A nanobody against the putative HNH nuclease YajD

The target was the putative HNH nuclease YajD from Bacillus.

Target sequence: MQPLTIPEIIKLYEQDKIIKFYKHPYWRKRIRMLALERDNSECQECKRKGKYSKGRNVHHIKELRDRPDLAYILSNLETLCIQCHNKEHGKEKNIVKKRCTIVDEERW

Starting nanobody, numbered sequentially along the chain: QVQLQESGGGLVQPGGSLRLSCAASGFPVNYARLSWVRQAPGEGREWVSGIYWITGRTDYADSVKGRFTIARDNVKNTLYLLMDSLKSDDTAVYYCAKSKYLTKSYSDDDFASWGQGTQVTVSS

A model of the two together, with the target as the first chain:
């Protein structure tokens, strides 16, 4: 299983098909799983606040659309629960309703 | 630090041609989306043309299609705008601009960095 190269990731943005990055087996079966294992499948934002919540999404700290070179770098990944993940997207766009339609696959 | 430096502007008669250049440095040009944007006196900025550097995919505003060609030189990290069949309403300051993100959008808020611009004047 080979990762997508930086040019291939950029081509997905050009084509408006970045969802294919998140569906790719190297992401789903390898990198995402390594991040979840490192984070004990816990939301890292909740953990920083002294709370427990189940991790559901692996989030790029520096956005993929800005830093495709950091796509697979574990230190640029953190596990978030759905609630914290949606707050990051609402904060970035200041659009609360976006969470229910765009949330899990299109931007990550 | 992102640096964009335009050159090649000048005075030209209608129907004439010019080539603009933009020297790019201070960022990984290969991972960038770069554009030409122009501003006529007293007007807002108008996106002219853009390129995804590494793939070479280009796009043009309807107002310049068939007359302008965007091109790149990977060795010199230089962006070009080849302008043919120039009209008086092409008179503007032409800017080289770097997009904030790889997502496809060309509104004014989508550009992170700008050059200082080069004047193009089309006058009979």
């Amino acid at each position: 299983m080979q990762p997508l190269t930086i040019p291939e990731i950029i081509k997905l943005y050009e084509q408006d098909k970045i969802i294919k990055f998140y569906k790719h087996p190297y992401w789903r079966k390898r990198i995402r799983m390594l991040a979840l294992e490192r984070d004990n499948s816990e939301c890292q934002e909740c953990k920083r606040k002294g709370k427990y919540s189940k991790g559901r999404n692996v989030h790029h700290i520096k956005e993929l659309r800005d830093r495709p070179d950091l796509a697979y770098i574990l230190s640029n990944l953190e596990t978030l629960c759905i609630q914290c993940h949606n707050k990051e997207h609402g904060k970035e766009k200041n659009i609360v309703k976006k969470r229910c339609t765009i949330v899990d696959e299109e931007r990550w | 630090q992102v640096q964009l430096q335009e050159s090649g502007g000048g005075l030209v008669q209608p129907g004439g041609s010019l080539r603009l250049s933009c020297a790019a440095s201070g960022f990984p040009v290969n991972y960038a989306r770069l554009s030409w944007v122009r501003q006529a006196p007293g007007e807002g900025r108008e996106w002219v043309s853009g390129i995804y550097w590494i793939t070479g995919r280009t796009d043009y505003a309807d107002s310049v299609k068939g007359r302008f060609t965007i091109a790149r030189d990977n060795v010199k990290n230089t962006l070009y705008l080849l302008m043919d069949s120039l009209k008086s309403d092409d008179t503007a300051v032409y800017y080289c601009a770097k997009s904030k993100y790889l997502t496809k959008s060309y509104s004014d808020d989508d550009f992170a960095s700008w050059g200082q611009g080069t004047q193009v004047t089309v006058s009979s």

All structures and outcomes described here were predicted by a structural model, and none was verified by experiment.

The first mutant changed the binder's tyrosine 101 to phenylalanine, in CDR3, and the modelled interface deteriorated. Tyr101 had rested against Arg65 and Asp66 in a target loop, whereas the mutant could not be placed reliably. Only a hydroxyl was removed, which suggested that this polar group suited its charged neighbours. The starting design remained the template, the best design so far and the basis of the next mutant.

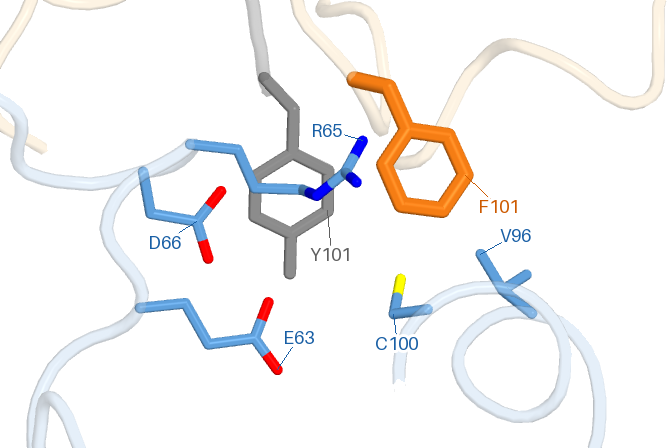
Tyrosine 101 (gray) to phenylalanine (orange), with target residues including Arg65 and Asp66 in blue. These views use one predicted model apiece and draw its polar contacts as dashes; the text counts only contacts that most of the models share.

Changing isoleucine 54 to serine, in CDR2, made the modelled interface deteriorate sharply. Ile54 had lain against Pro7 and Ile10 on a target helix. The mutant had no dependable orientation, probably because a small polar side chain could not cover this nonpolar patch.

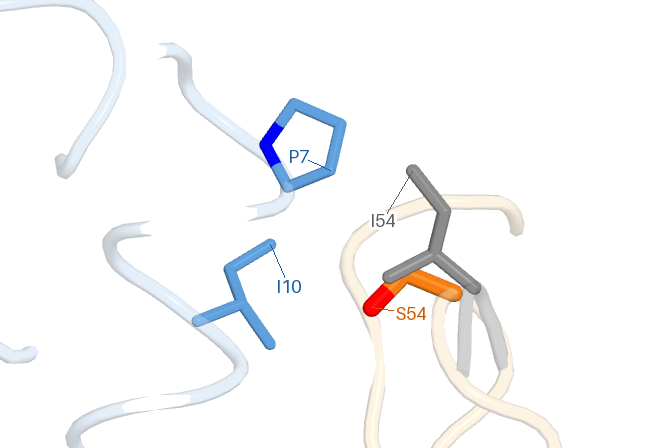
Isoleucine 54 to serine, overlaid on the template's pose beside target Pro7 and Ile10.

The substitution of threonine 55 to tyrosine, in CDR2, also brought a large deterioration. Thr55 had touched the target's Lys11 and Glu14 and formed a hydrogen bond to the latter. No clear arrangement replaced this one. Tyrosine carries its hydroxyl much farther from the backbone, perhaps too far to keep that bond.

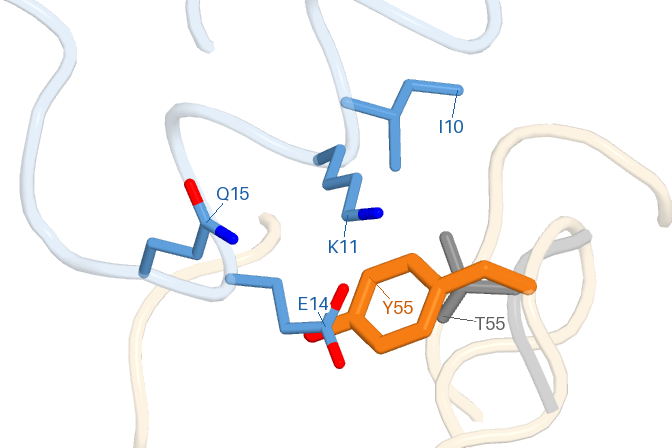
Threonine 55 to tyrosine, overlaid on the template's pose near target Lys11 and Glu14.

With isoleucine 54 changed to leucine, the modelled interface deteriorated, and the contacts with target Pro7 and Ile10 became uncertain. Leucine cost less than serine had, so nonpolar bulk appeared to help, but the patch also seemed sensitive to where the side chain branched.

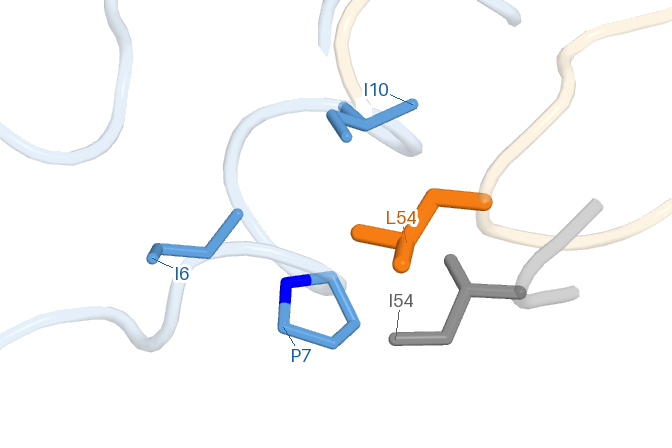
Isoleucine 54 to leucine, with target Ile6, Pro7 and Ile10.

Threonine 103 to serine, in CDR3, caused the modelled interface to deteriorate greatly. Thr103 had met the target's Tyr13 and Arg65, and the mutant found no settled position. Serine retains the hydroxyl, so the missing methyl group had probably supplied packing or steadied the loop.

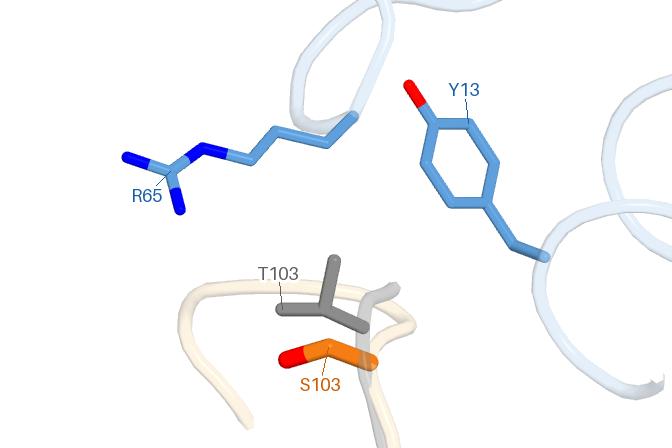
Threonine 103 to serine, overlaid on the template's pose with target Tyr13 and Arg65.

A double mutant combined tyrosine 31 to valine, in CDR1, with lysine 104 to phenylalanine, in CDR3. The modelled interface deteriorated severely. Tyr31 had covered target Ile6 and Ile10, while Lys104 had no consistent partner on the target. The new contacts were unresolved, and neither substitution could be blamed alone.

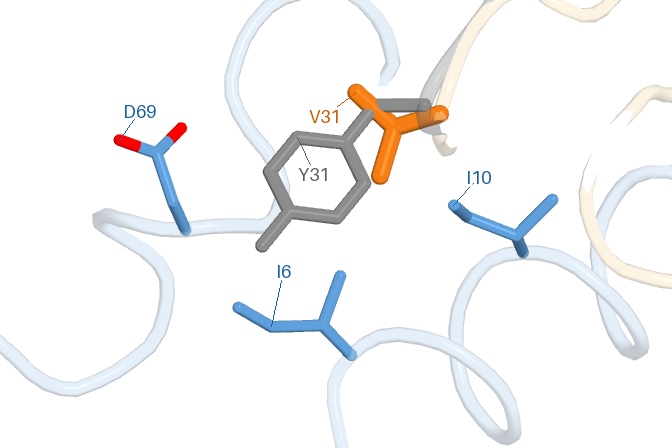
Tyrosine 31 to valine, overlaid on the template's pose near target Ile6, Ile10 and Asp69.

With tyrosine 31 changed to leucine, the modelled interface improved. Leu31 touched the target's Asp69 in place of Ile6 and Ile10. Elsewhere, the binder's Tyr52 gained contact with target Ile10, and its Thr55 lost contact with target Lys11. Leucine has no special attraction to aspartate, so the benefit may have come from repacking around Ile10. This mutant became the template.

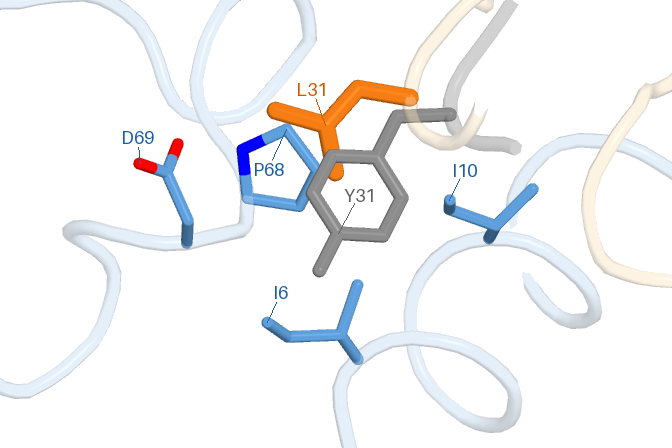
Tyrosine 31 to leucine, with target Ile6, Ile10, Pro68 and Asp69.

Pairing tyrosine 101 to tryptophan with leucine 102 to phenylalanine, both in CDR3, led to a large deterioration. In the template, Tyr101 leaned on target Arg65, while Leu102 sat among target Ile10, Tyr13, Arg65 and Pro68 and shared a backbone hydrogen bond with Arg65. Two larger neighbours may have crowded the site, but the mutant's geometry was too uncertain to tell.

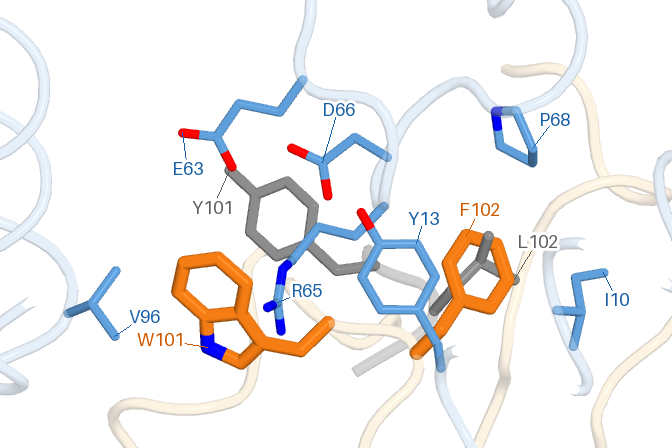
Tyrosine 101 to tryptophan and leucine 102 to phenylalanine, near target Ile10, Tyr13, Arg65 and Pro68.

Tyrosine 52 to glycine, in CDR2, was then combined with tyrosine 101 to histidine, and the modelled interface deteriorated markedly. Tyr52 had spanned target Ile10 and Glu14, which glycine could hardly do, and histidine offered target Arg65 a smaller ring. Either change could have explained why no convincing complex emerged.

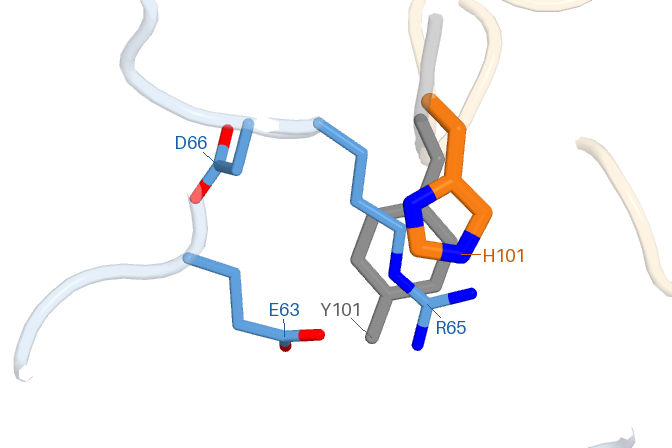
Tyrosine 101 to histidine, overlaid on the template's pose with target Glu63, Arg65 and Asp66.

On its own, tyrosine 101 to tryptophan made the modelled interface deteriorate steeply. The contact with target Arg65 gave way to an ill-defined arrangement. Together with the result for phenylalanine at this position, this implied that an aromatic ring was not enough.

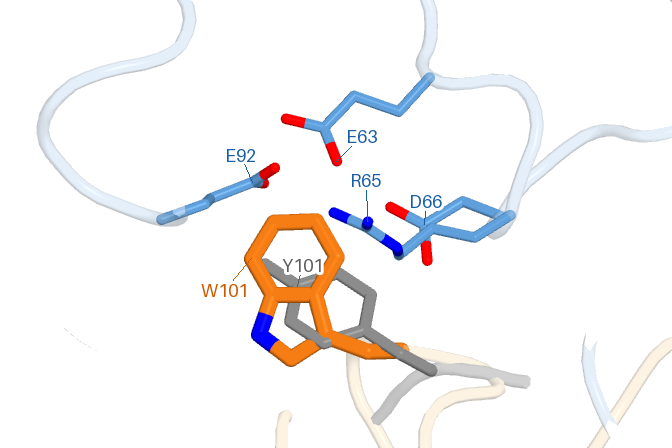
Tyrosine 101 to tryptophan, near target Glu63, Arg65 and Asp66.

The single substitution of leucine 102 to phenylalanine likewise produced a large deterioration. Leu102 had fitted between the target's helix and loop, but the mutant could not be positioned with confidence. The larger, more rigid side chain was apparently hard to accommodate in this template.

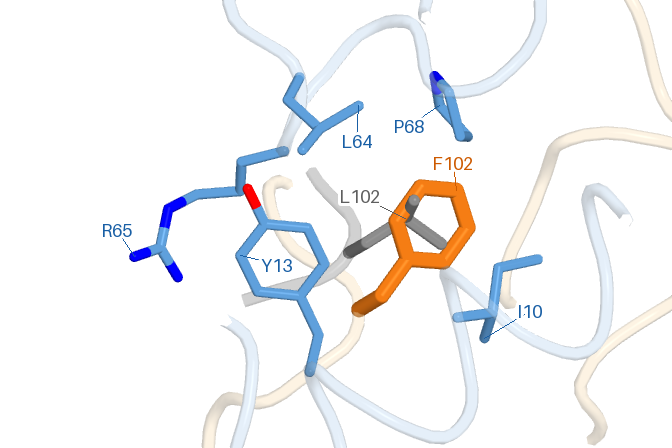
Leucine 102 to phenylalanine, among target Ile10, Tyr13, Leu64, Arg65 and Pro68.

When tyrosine 101 was changed to lysine, the modelled interface deteriorated greatly. No trustworthy contacts replaced the packing against target Arg65. Lysine removed the ring and probably brought a positive charge close to another.

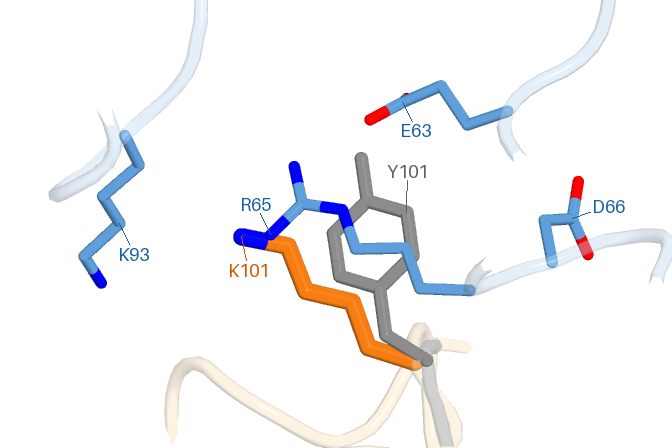
Tyrosine 101 to lysine, overlaid on the template's pose near target Arg65 and Asp66.

Arginine 57 to serine, in CDR2, brought a severe deterioration. Arg57 lay against target Glu14 and, in the starting design, had formed a salt bridge with it. The mutant's placement was unclear, so the loss of that contact was only a possible explanation. The template still carried just the Leu31 substitution.

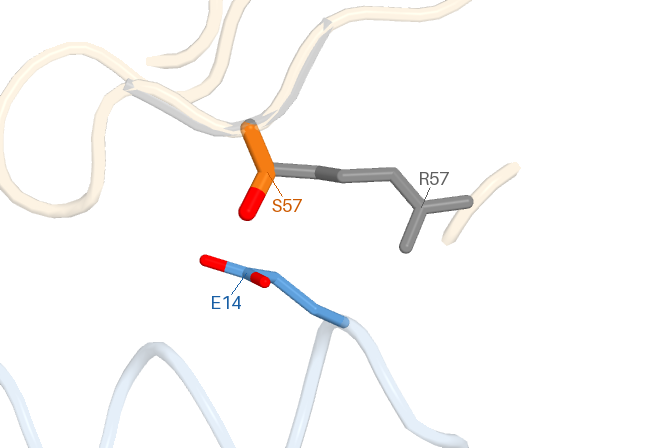
Arginine 57 to serine, overlaid on the template's pose beside target Glu14.

Arginine 57 to glycine was combined with leucine 102 to phenylalanine, and the modelled interface improved greatly. The binder shifted, and Gly57 only grazed target Glu14. Phe102 kept the contacts with target Ile10, Tyr13 and Pro68 and the backbone hydrogen bond to Arg65, though it no longer packed against that residue. The binder's Thr55 regained target Lys11 and gave up its packing against Glu14 while keeping the hydrogen bond. Since Phe102 alone had been harmful, the gain depended on Gly57, whose flexibility may have let the binder settle where the ring fitted. Glycine was not tested alone, so its separate effect remained unknown. This mutant became the template.

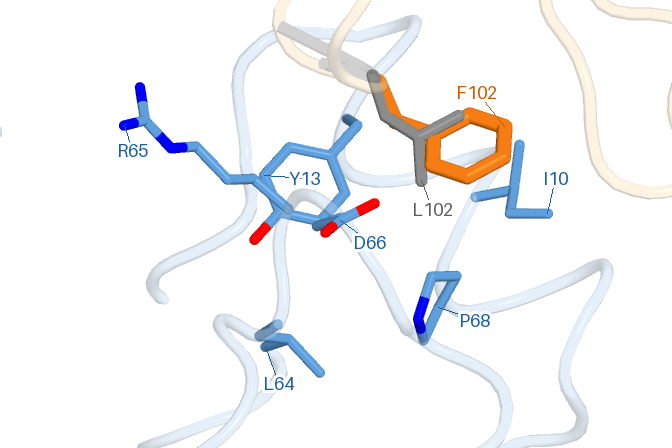
Leucine 102 to phenylalanine, with target Ile10, Tyr13, Arg65, Asp66 and Pro68.

Tyrosine 52 to asparagine together with threonine 55 to isoleucine made the modelled interface deteriorate sharply. The former removed the ring lying on target Ile10 and Glu14, and the latter removed a hydroxyl that probably supplied the hydrogen bond to Glu14. No reliable complex resulted, and the two effects could not be separated.

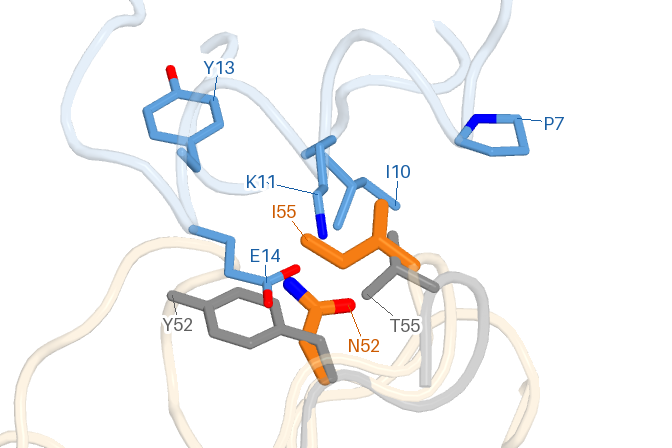
Tyrosine 52 to asparagine and threonine 55 to isoleucine, overlaid on the template's pose near target Ile10, Lys11 and Glu14.

After the substitution of glycine 57 to asparagine, the modelled interface deteriorated greatly. Glycine's marginal contact with target Glu14 did not explain why the mutant lacked a definite orientation. As with serine, even a modest side chain may have denied the binder the room or backbone freedom that glycine allowed.

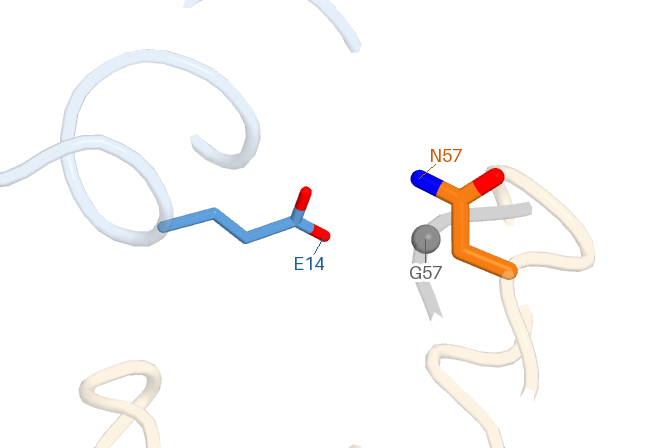
Glycine 57 to asparagine, beside target Glu14.

The best design overall carried tyrosine 31 to leucine, arginine 57 to glycine and leucine 102 to phenylalanine. Its interface was predicted with confidence and was greatly improved over the start.

Final sequence: QVQLQESGGGLVQPGGSLRLSCAASGFPVNLARLSWVRQAPGEGREWVSGIYWITGGTDYADSVKGRFTIARDNVKNTLYLLMDSLKSDDTAVYYCAKSKYFTKSYSDDDFASWGQGTQVTVSS

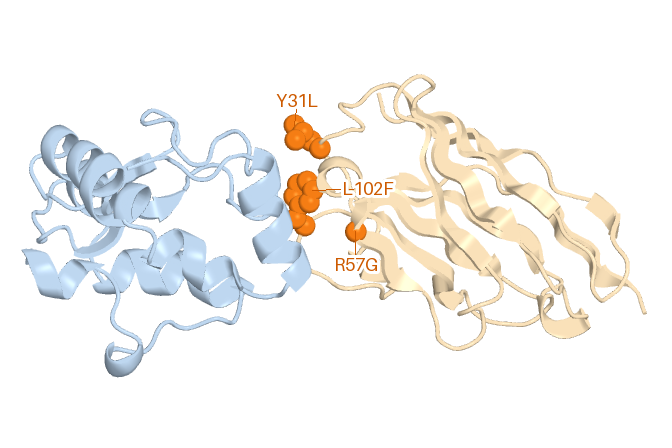
The final complex, with the target in pale blue, the binder in pale orange and the side chains that differ from the start as orange spheres.

The predictions favored a binder that bridged the target's helical surface from Pro7 to Glu14 and its loop from Arg65 to Asp69. Against the helix, the binder did best with an aromatic Tyr52, a branched nonpolar Ile54 and a compact, hydrogen-bonding Thr55. Against the loop, Leu31 was preferred to tyrosine, and Tyr101 surpassed every replacement tried, apparently needing both ring and hydroxyl. Binder position 102 joined the two surfaces through a hydrophobic side chain and a backbone hydrogen bond, with phenylalanine favored only alongside Gly57. The predictions argued against shrinking or rebranching Ile54, enlarging Thr55, placing serine or asparagine at 57 and, at least in the starting design, trimming Thr103 to serine.